Substitutions in a nanobody against a bacterial ASCH domain-containing protein

The target is a bacterial ASCH domain-containing protein: MTIWESGRESKLLDDIIAGRKTVEGRLKRGKFAQYCVGDIIKLRRDIRDQDGVLCDGELDQARVKIVVIREYPNFLSLCQAEGYRRVIPHAASVVEAADEYNKYYSTNEQVDCGVLAVEIRTVHC

The binder starts as this nanobody: QVQLVESGGGVVQPGRSLRLSCAASGFTFSDYAMGWYRQAPGKQRELVASIDDDDGRANYADSVKGRFTISRDNSKNTMYLQMNSLKPEDTAVYYCAKIERKLGGKSLYWGQGTQVTVSS

Predicted structure:
Amino acid sequence: MTIWESGRESKLLDDIIAGRKTVEGRLKRGKFAQYCVGDIIKLRRDIRDQDGVLCDGELDQARVKIVVIREYPNFLSLCQAEGYRRVIPHAASVVEAADEYNKYYSTNEQVDCGVLAVEIRTVHC
Amino acid sequence: QVQLVESGGGVVQPGRSLRLSCAASGFTFSDYAMGWYRQAPGKQRELVASIDDDDGRANYADSVKGRFTISRDNSKNTMYLQMNSLKPEDTAVYYCAKIERKLGGKSLYWGQGTQVTVSS
């Protein structure tokens, strides 16, 4: 069991805490490629300045356990298969949910790495 | 001690490309966001691009979007800036920065800088 730290946009963090968001979408690279079922993630609430640069955030606002990891070729197929509301609860469509990722991650990055659906469950201390 | 060493600067003609590198030591590289800033003569240092520690999400100044690409290789403790379609307006000293989240904002730790000059 590994304990990770990861940041979340404030709205999506609230969705995780409330149980509305149960699936994380990630590129299969870096630390996300090393995630294992049973691992714990300590979630930080991210704050960004006007340039989008991470600044002071709120550490350890929630803890989740990784319960399943599924692979997809891109975020659109991930959002379709997982049910887009479980991934991006405020999205109005599967395309809108996928666009939350596609605005930051190119088609080439998704093709090169693949994407992961990381299903999570809130843990109680 | 945090050390950030930039390389890859030089003199090039407009329209050409350069790739900057930043070798980092003295801290756990993968734990921190990183950035490239630049300072032209008589101007304040400005953000060019930043890259997050968690997911590698990049952010760019409007003036460089579509031309510059930031990347990092955590296995080599190195950050890169690919600068394509260079313009005279890109002439500046380019600084590697470690970005540390702090109460009330952030702290920036700087390298020595590398000169980029775009002129015909």

All structures and effects on binding described here are computed, and none has been measured.

With D52I, K102H and L103S in place, the binder is predicted to fall far short of the starting design, its parent. In the parent, D52 in CDR2 forms a salt bridge with target R48 and rests against target L54, while K102 and L103 in CDR3 only graze target D56. Isoleucine cannot supply that charge, but the variant has no reliable modelled pose, so the cause is uncertain.

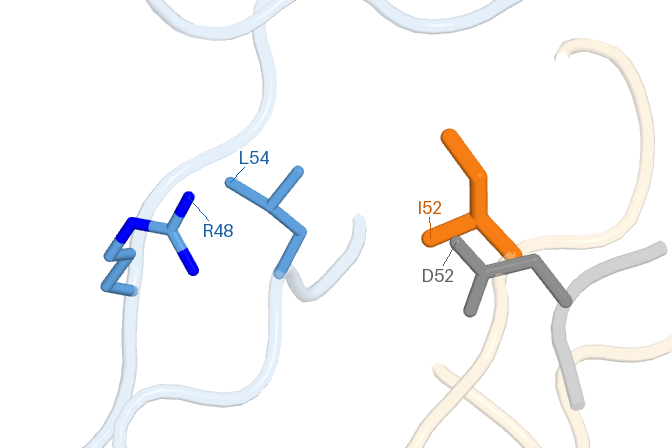
D52I beside target R48 and L54, with the old side chain in gray, the new one in orange and target residues in blue. These views use one predicted model apiece and draw its polar contacts as dashes; the discussion ignores those that don't recur across predictions.

Predicted affinity following A33Q, D54E and L103R turns out higher. Binder A33 in CDR1 has no steady contact, whereas glutamine reaches target L54, lying against it and hydrogen bonding to its backbone. Binder E54 keeps the aspartate's hydrogen bonds to target S6 and G7 and its salt bridges to target K31 and R44. R103, like the leucine, only brushes target D56.

Elsewhere, binder R101 gains a salt bridge to target D46, and binder K102 and G104 pair backbone to backbone with target D56, although the bridge from binder D52 to target R48 is lost. Q33 is a plausible contributor, but its effect is not isolated. This variant becomes the parent.

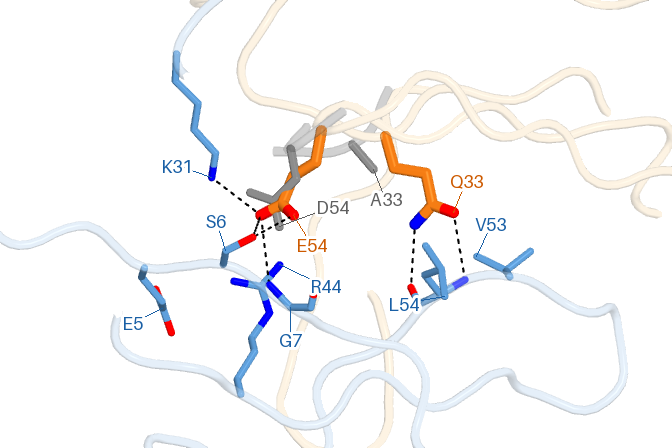
D54E and A33Q with target S6, G7, K31, R44 and L54.

D55W together with G105W is expected to leave affinity for the target about the same. At binder position 55, tryptophan trades a salt bridge with target R26 for packing against the same arginine, and the backbone hydrogen bond to target Y105 survives. One interaction may compensate for the other. Binder position 105 only skims target C55 with either residue. The parent is kept.

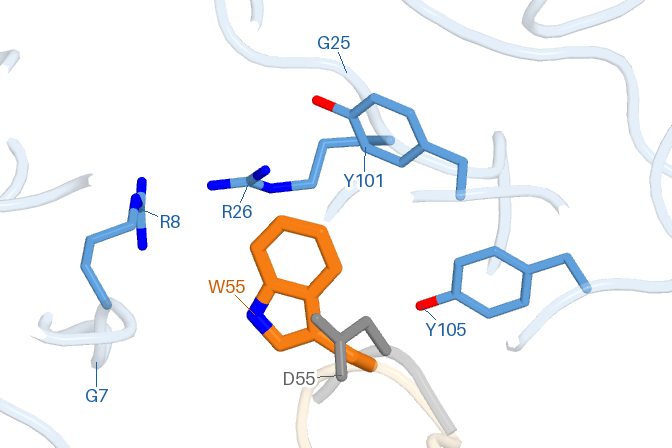
D55W among target G7, R8, R26 and Y105.

Engineered into the parent, D55E, I99V and G104R greatly loosen predicted binding. The parent's D55 pairs with target R26, its I99 sits against target V53, and its G104 bonds to the backbone of target D56. A longer acid, a smaller hydrophobic group or the loss of glycine's flexibility could each disturb the fit, and there is no dependable pose to distinguish them.

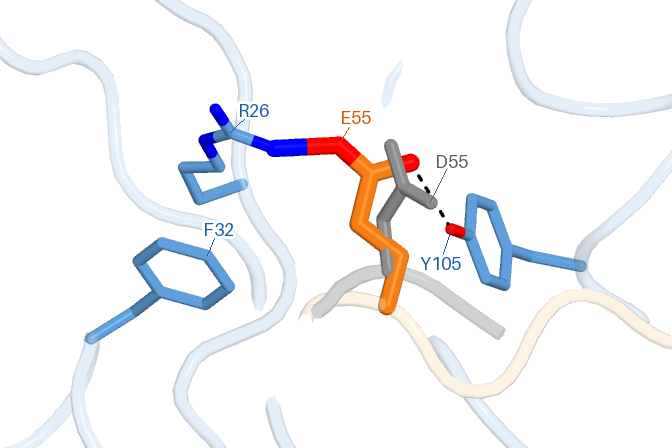
D55E with target R26, F32 and Y105.

If the binder is given E54N and R101N, it is predicted to bind the target worse. Neutral N54 loses the salt bridges to target K31 and R44 and the hydrogen bonds to target S6 and G7. N101 gives up the bridge to target D46 but hydrogen bonds to the backbone of target D56 and G57. Binder D52 and D53 pick up bridges to target R48 and R44 respectively, apparently too little to make up the loss.

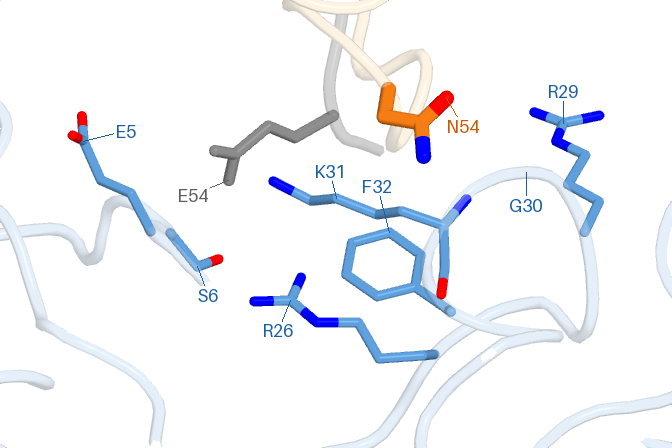
E54N near target S6, K31 and F32.

The computed verdict on S50L, D55Y and R103G is sharply reduced binding. In the parent, S50 lies just within reach of target G52 and V53, D55 pairs with target R26, and R103 grazes target D56. Leucine might crowd the interface and glycine might slacken CDR3, but the variant cannot be placed with confidence, so neither idea can be checked.

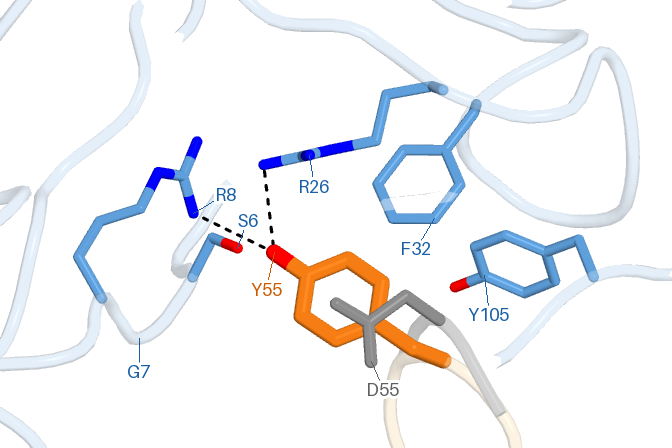
D55Y with target S6, G7, R8, R26, F32 and Y105.

With Q33D, E54D and R57Y in place, the modelled binder underperforms the parent by a wide margin, and no trustworthy pose emerges. The substitutions shorten the side chain that reaches target L54 and the acid that pairs with target K31 and R44. They also remove binder R57, which bridges to target E9 and leans on target Y104. The more negative binder may be a poor match for this site's many acids.

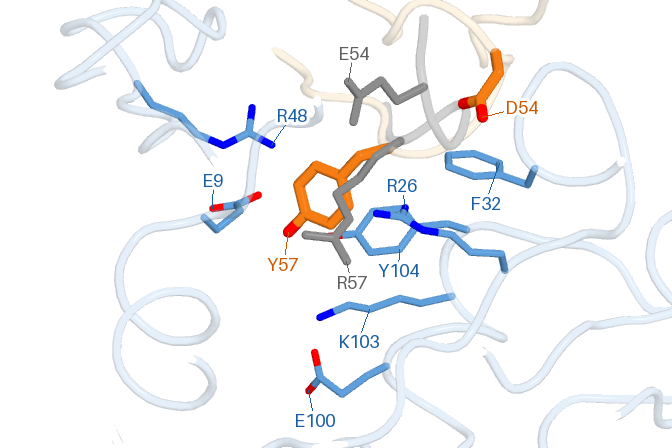
E54D and R57Y, with the variant laid onto the parent's pose, near target E9, R26, R48 and Y104.

Affinity following Q33W and G104H is computed to be far lower. Both binder positions hold target backbone in the parent, Q33 at target L54 and G104 at target D56. Bulky rings may not fit so close to this strand, though that remains a guess without a reliable pose.

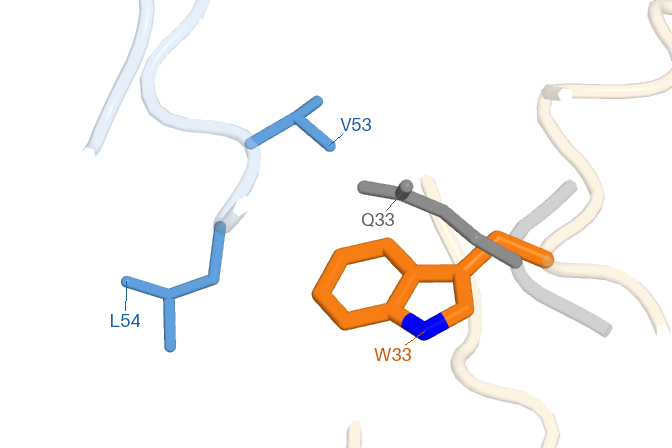
Q33W beside target V53 and L54.

N59F and R101L in the binder are expected to lower affinity severely. The parent's N59 hydrogen bonds to the backbone of target D51 and G52, and its R101 bridges to target D46 while lying across target L54 and D56. Neither hydrophobic replacement can make those polar side-chain interactions, which may be why no convincing complex is found.

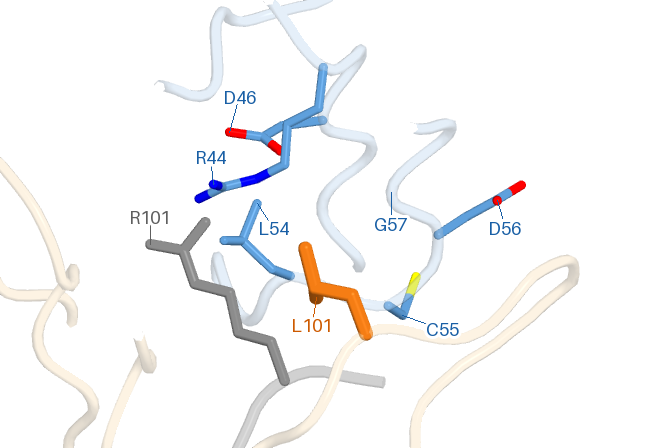
R101L with target R44, D46, L54 and D56.

Introduced into the parent, D53S, R57Y and G104F weaken modelled binding greatly. Binder position 53 has no steady contact before or after. Y57 rests against target E9 and L12, without the arginine's salt bridge to E9 or its packing against target Y104. F104 keeps the backbone bond to target D56 and adds contact with target I47 and G57. Meanwhile binder E54 loses its hold on target S6 and G7, so the new packing seems not to repay the lost polar contacts.

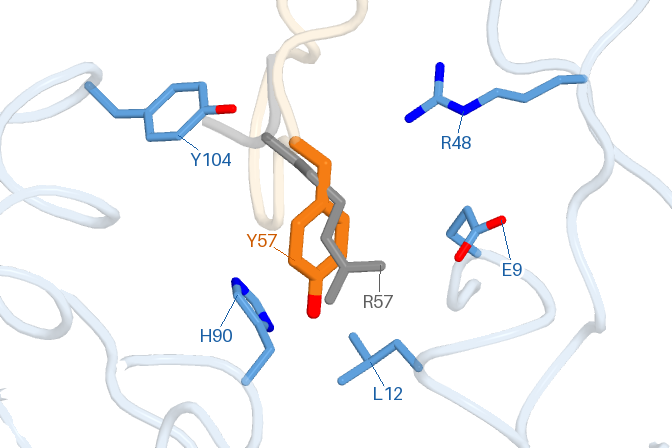
R57Y, with the parent laid onto the variant's pose, near target E9, L12, R48 and Y104.

Given D55Y and G56F, the binder is predicted to bind the target better. Y55 gives up the salt bridge to target R26 but nestles against target R26 and F32, hydrogen bonds to target S6, R8 and the G7 backbone, and keeps the backbone bond to target Y105. F56 lies against target R29, where glycine has no steady contact. Aromatic rings suit the flat, charged ends of arginines, which may explain the gain. D55Y also appears in the earlier variant with S50L and R103G, so its companions evidently matter. Both substitutions pass into the new parent.

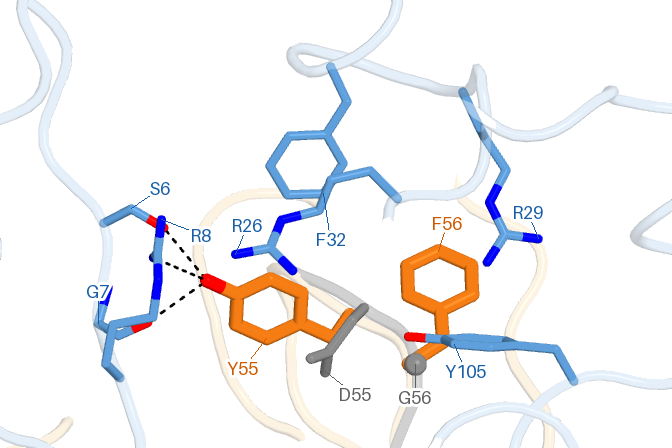
D55Y and G56F with target S6, R8, R26, R29 and F32.

The predicted verdict on Q33T, F56Y and K106Y is much reduced binding. The shorter T33 loses the glutamine's contacts with target L54, while Y56 meets target R29 as phenylalanine does. Binder Y106 stays against target V53 but offers target D49 a hydrogen bond in place of lysine's salt bridge. The contacts point more to binder positions 33 and 106 than to 56.

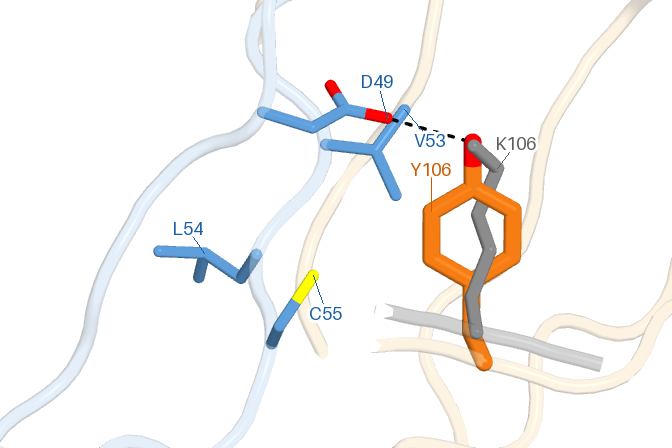
K106Y beside target D49 and V53.

With Y55Q and G104D in place, the binder is predicted to underperform the parent. Q55 retains only the backbone bond to target Y105, losing the ring's packing and the hydrogen bonds to target S6, G7 and R8. Neighboring binder E54 also lets go of target G7. D104 preserves the backbone pairing with target D56, so the visible losses center on CDR2, although placing an acid near target D56 may also cost something.

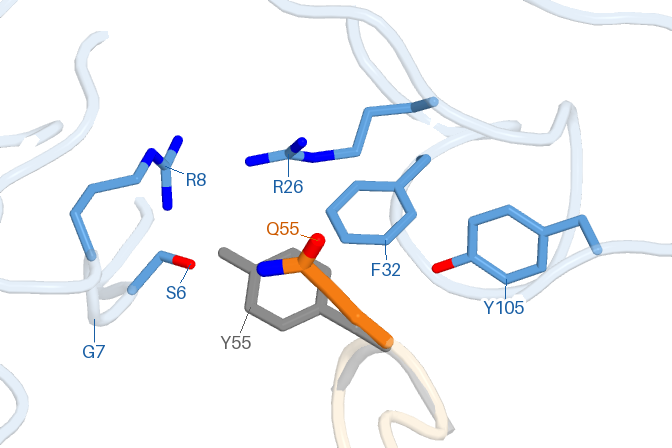
Y55Q with target S6, G7, R8, R26, F32 and Y105.

Modelled affinity following R57W, R101L and R103K turns out far lower. In this parent, R57 bridges to target E9 and D46, R101 also bridges to target D46, and R103 hydrogen bonds to the backbone of target G57. Removing both positive partners of target D46 is a likely liability, but the variant's pose is too uncertain to confirm it.

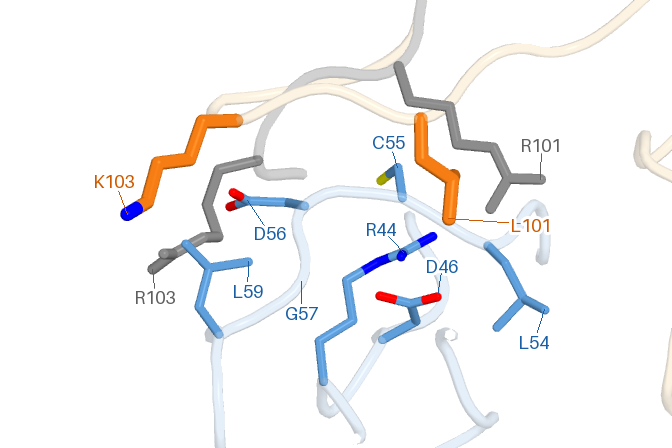
R101L and R103K near target D46, L54, D56 and G57.

E54M with G105R is expected to lower affinity steeply. Methionine only grazes target R26, abandoning the acid's network with target S6, G7, K31 and R44. Binder R105 hardly engages target C55, much like the glycine. The binder shifts, gaining hydrogen bonds to target D51 and a bridge to target R48 while losing some packing against target V53 and L54. This suggests that an acid at binder position 54 helps fix the orientation.

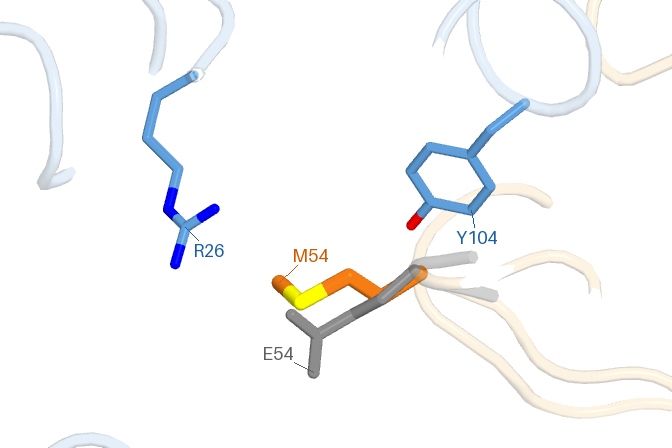
E54M, with the parent laid onto the variant's pose, near target R26 and Y104.

Built into the parent, R101K, G104V and K106E drastically loosen predicted binding, leaving no credible pose. Lysine keeps the charge that binder R101 presents to target D46 but has less reach, and valine may strain the backbone that pairs with target D56. K106E turns the salt-bridge partner of target D49 into a like charge. Any of the three could be responsible.

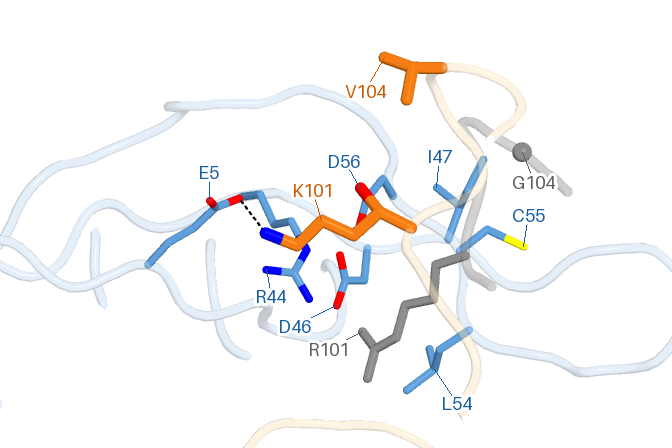
R101K and G104V with target R44, D46, I47 and D56.

If the binder receives E54T and A58I, it is expected to bind far worse. Threonine is short and neutral and cannot replace the salt bridges to target K31 and R44. Isoleucine adds bulk where the parent's A58 just reaches target Y104. No reliable pose is available, but the result agrees with the other variants that remove the acid at binder position 54.

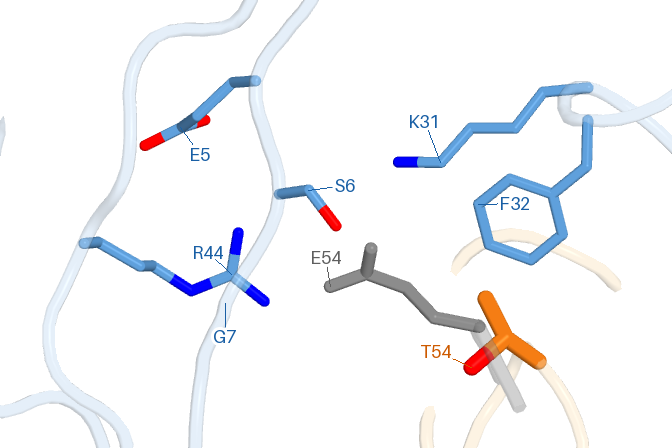
E54T, with the variant laid onto the parent's pose, near target S6, G7, K31 and R44.

The computed verdict on E54D, Y55D and A58V is improved binding. Binder D54 keeps the glutamate's network with target S6, G7, K31 and R44, suggesting that either acid serves. D55 surrenders the tyrosine's hydrogen bonds to target S6, G7 and R8 but recovers the salt bridge to target R26, still contacting target F32 and Y105. V58 packs against target Y104, which alanine scarcely reaches. Binder R101 also gains a bridge to target D56, and binder R103 settles against target G57. The valine plausibly helps, though no variant tests it alone. All three substitutions are kept.

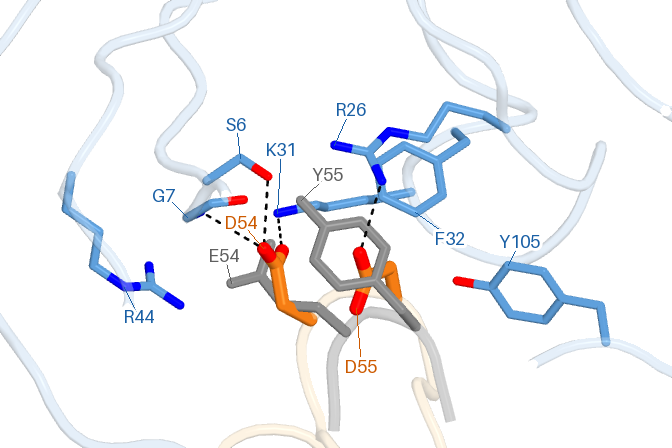
E54D and Y55D with target S6, R26, K31, F32 and R44.

This variant is the best design overall: QVQLVESGGGVVQPGRSLRLSCAASGFTFSDYQMGWYRQAPGKQRELVASIDDDDFRVNYADSVKGRFTISRDNSKNTMYLQMNSLKPEDTAVYYCAKIERKRGGKSLYWGQGTQVTVSS

It differs from the start by A33Q, G56F, A58V and L103R, with positions 54 and 55 back at aspartate. It is predicted to bind far better than the starting nanobody, and its interface is modelled with confidence.

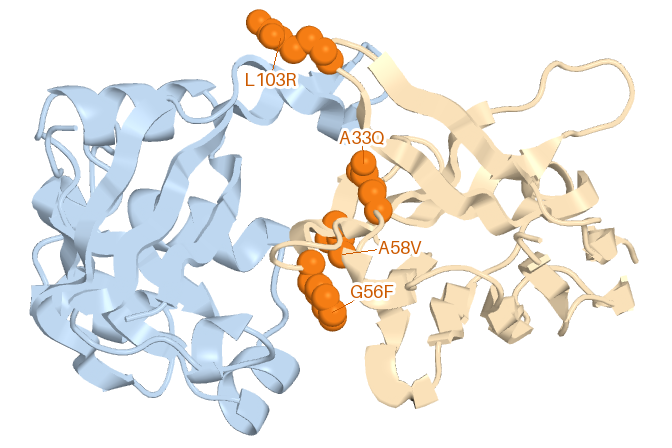
The whole final complex, with the target in pale blue, the binder in pale orange and side chains that differ from the start as orange spheres.

The predictions favor a binder whose CDR2 matches the target's mixed charges, although every variant combines substitutions and each preference is therefore an inference. Binder position 54 calls for aspartate or glutamate facing target K31 and R44. Position 55 can meet target R26 with either aspartate or an aromatic ring, whereas variants with glutamate or glutamine fare worse. Beside these, the favored residues are phenylalanine at 56 against target R29, arginine at 57 for target E9 and D46, and a modest hydrophobic group such as valine at 58 against target Y104.

Along the target stretch from D46 to G57, the predictions favor backbone hydrogen bonding backed by positive charge. Binder Q33 and N59 offer amides to the target backbone, binder K102 and G104 pair their own backbone with target D56, and binder R103 reaches target G57. Binder R101 meets target D46 and D56, binder K106 meets target D49, and binder L47 and I99 cover target V53. The changes to avoid are neutralizing binder position 54, replacing R57, R101 or K106, and trading away Q33 or G104, since every variant that includes one of these is predicted to bind worse than its parent.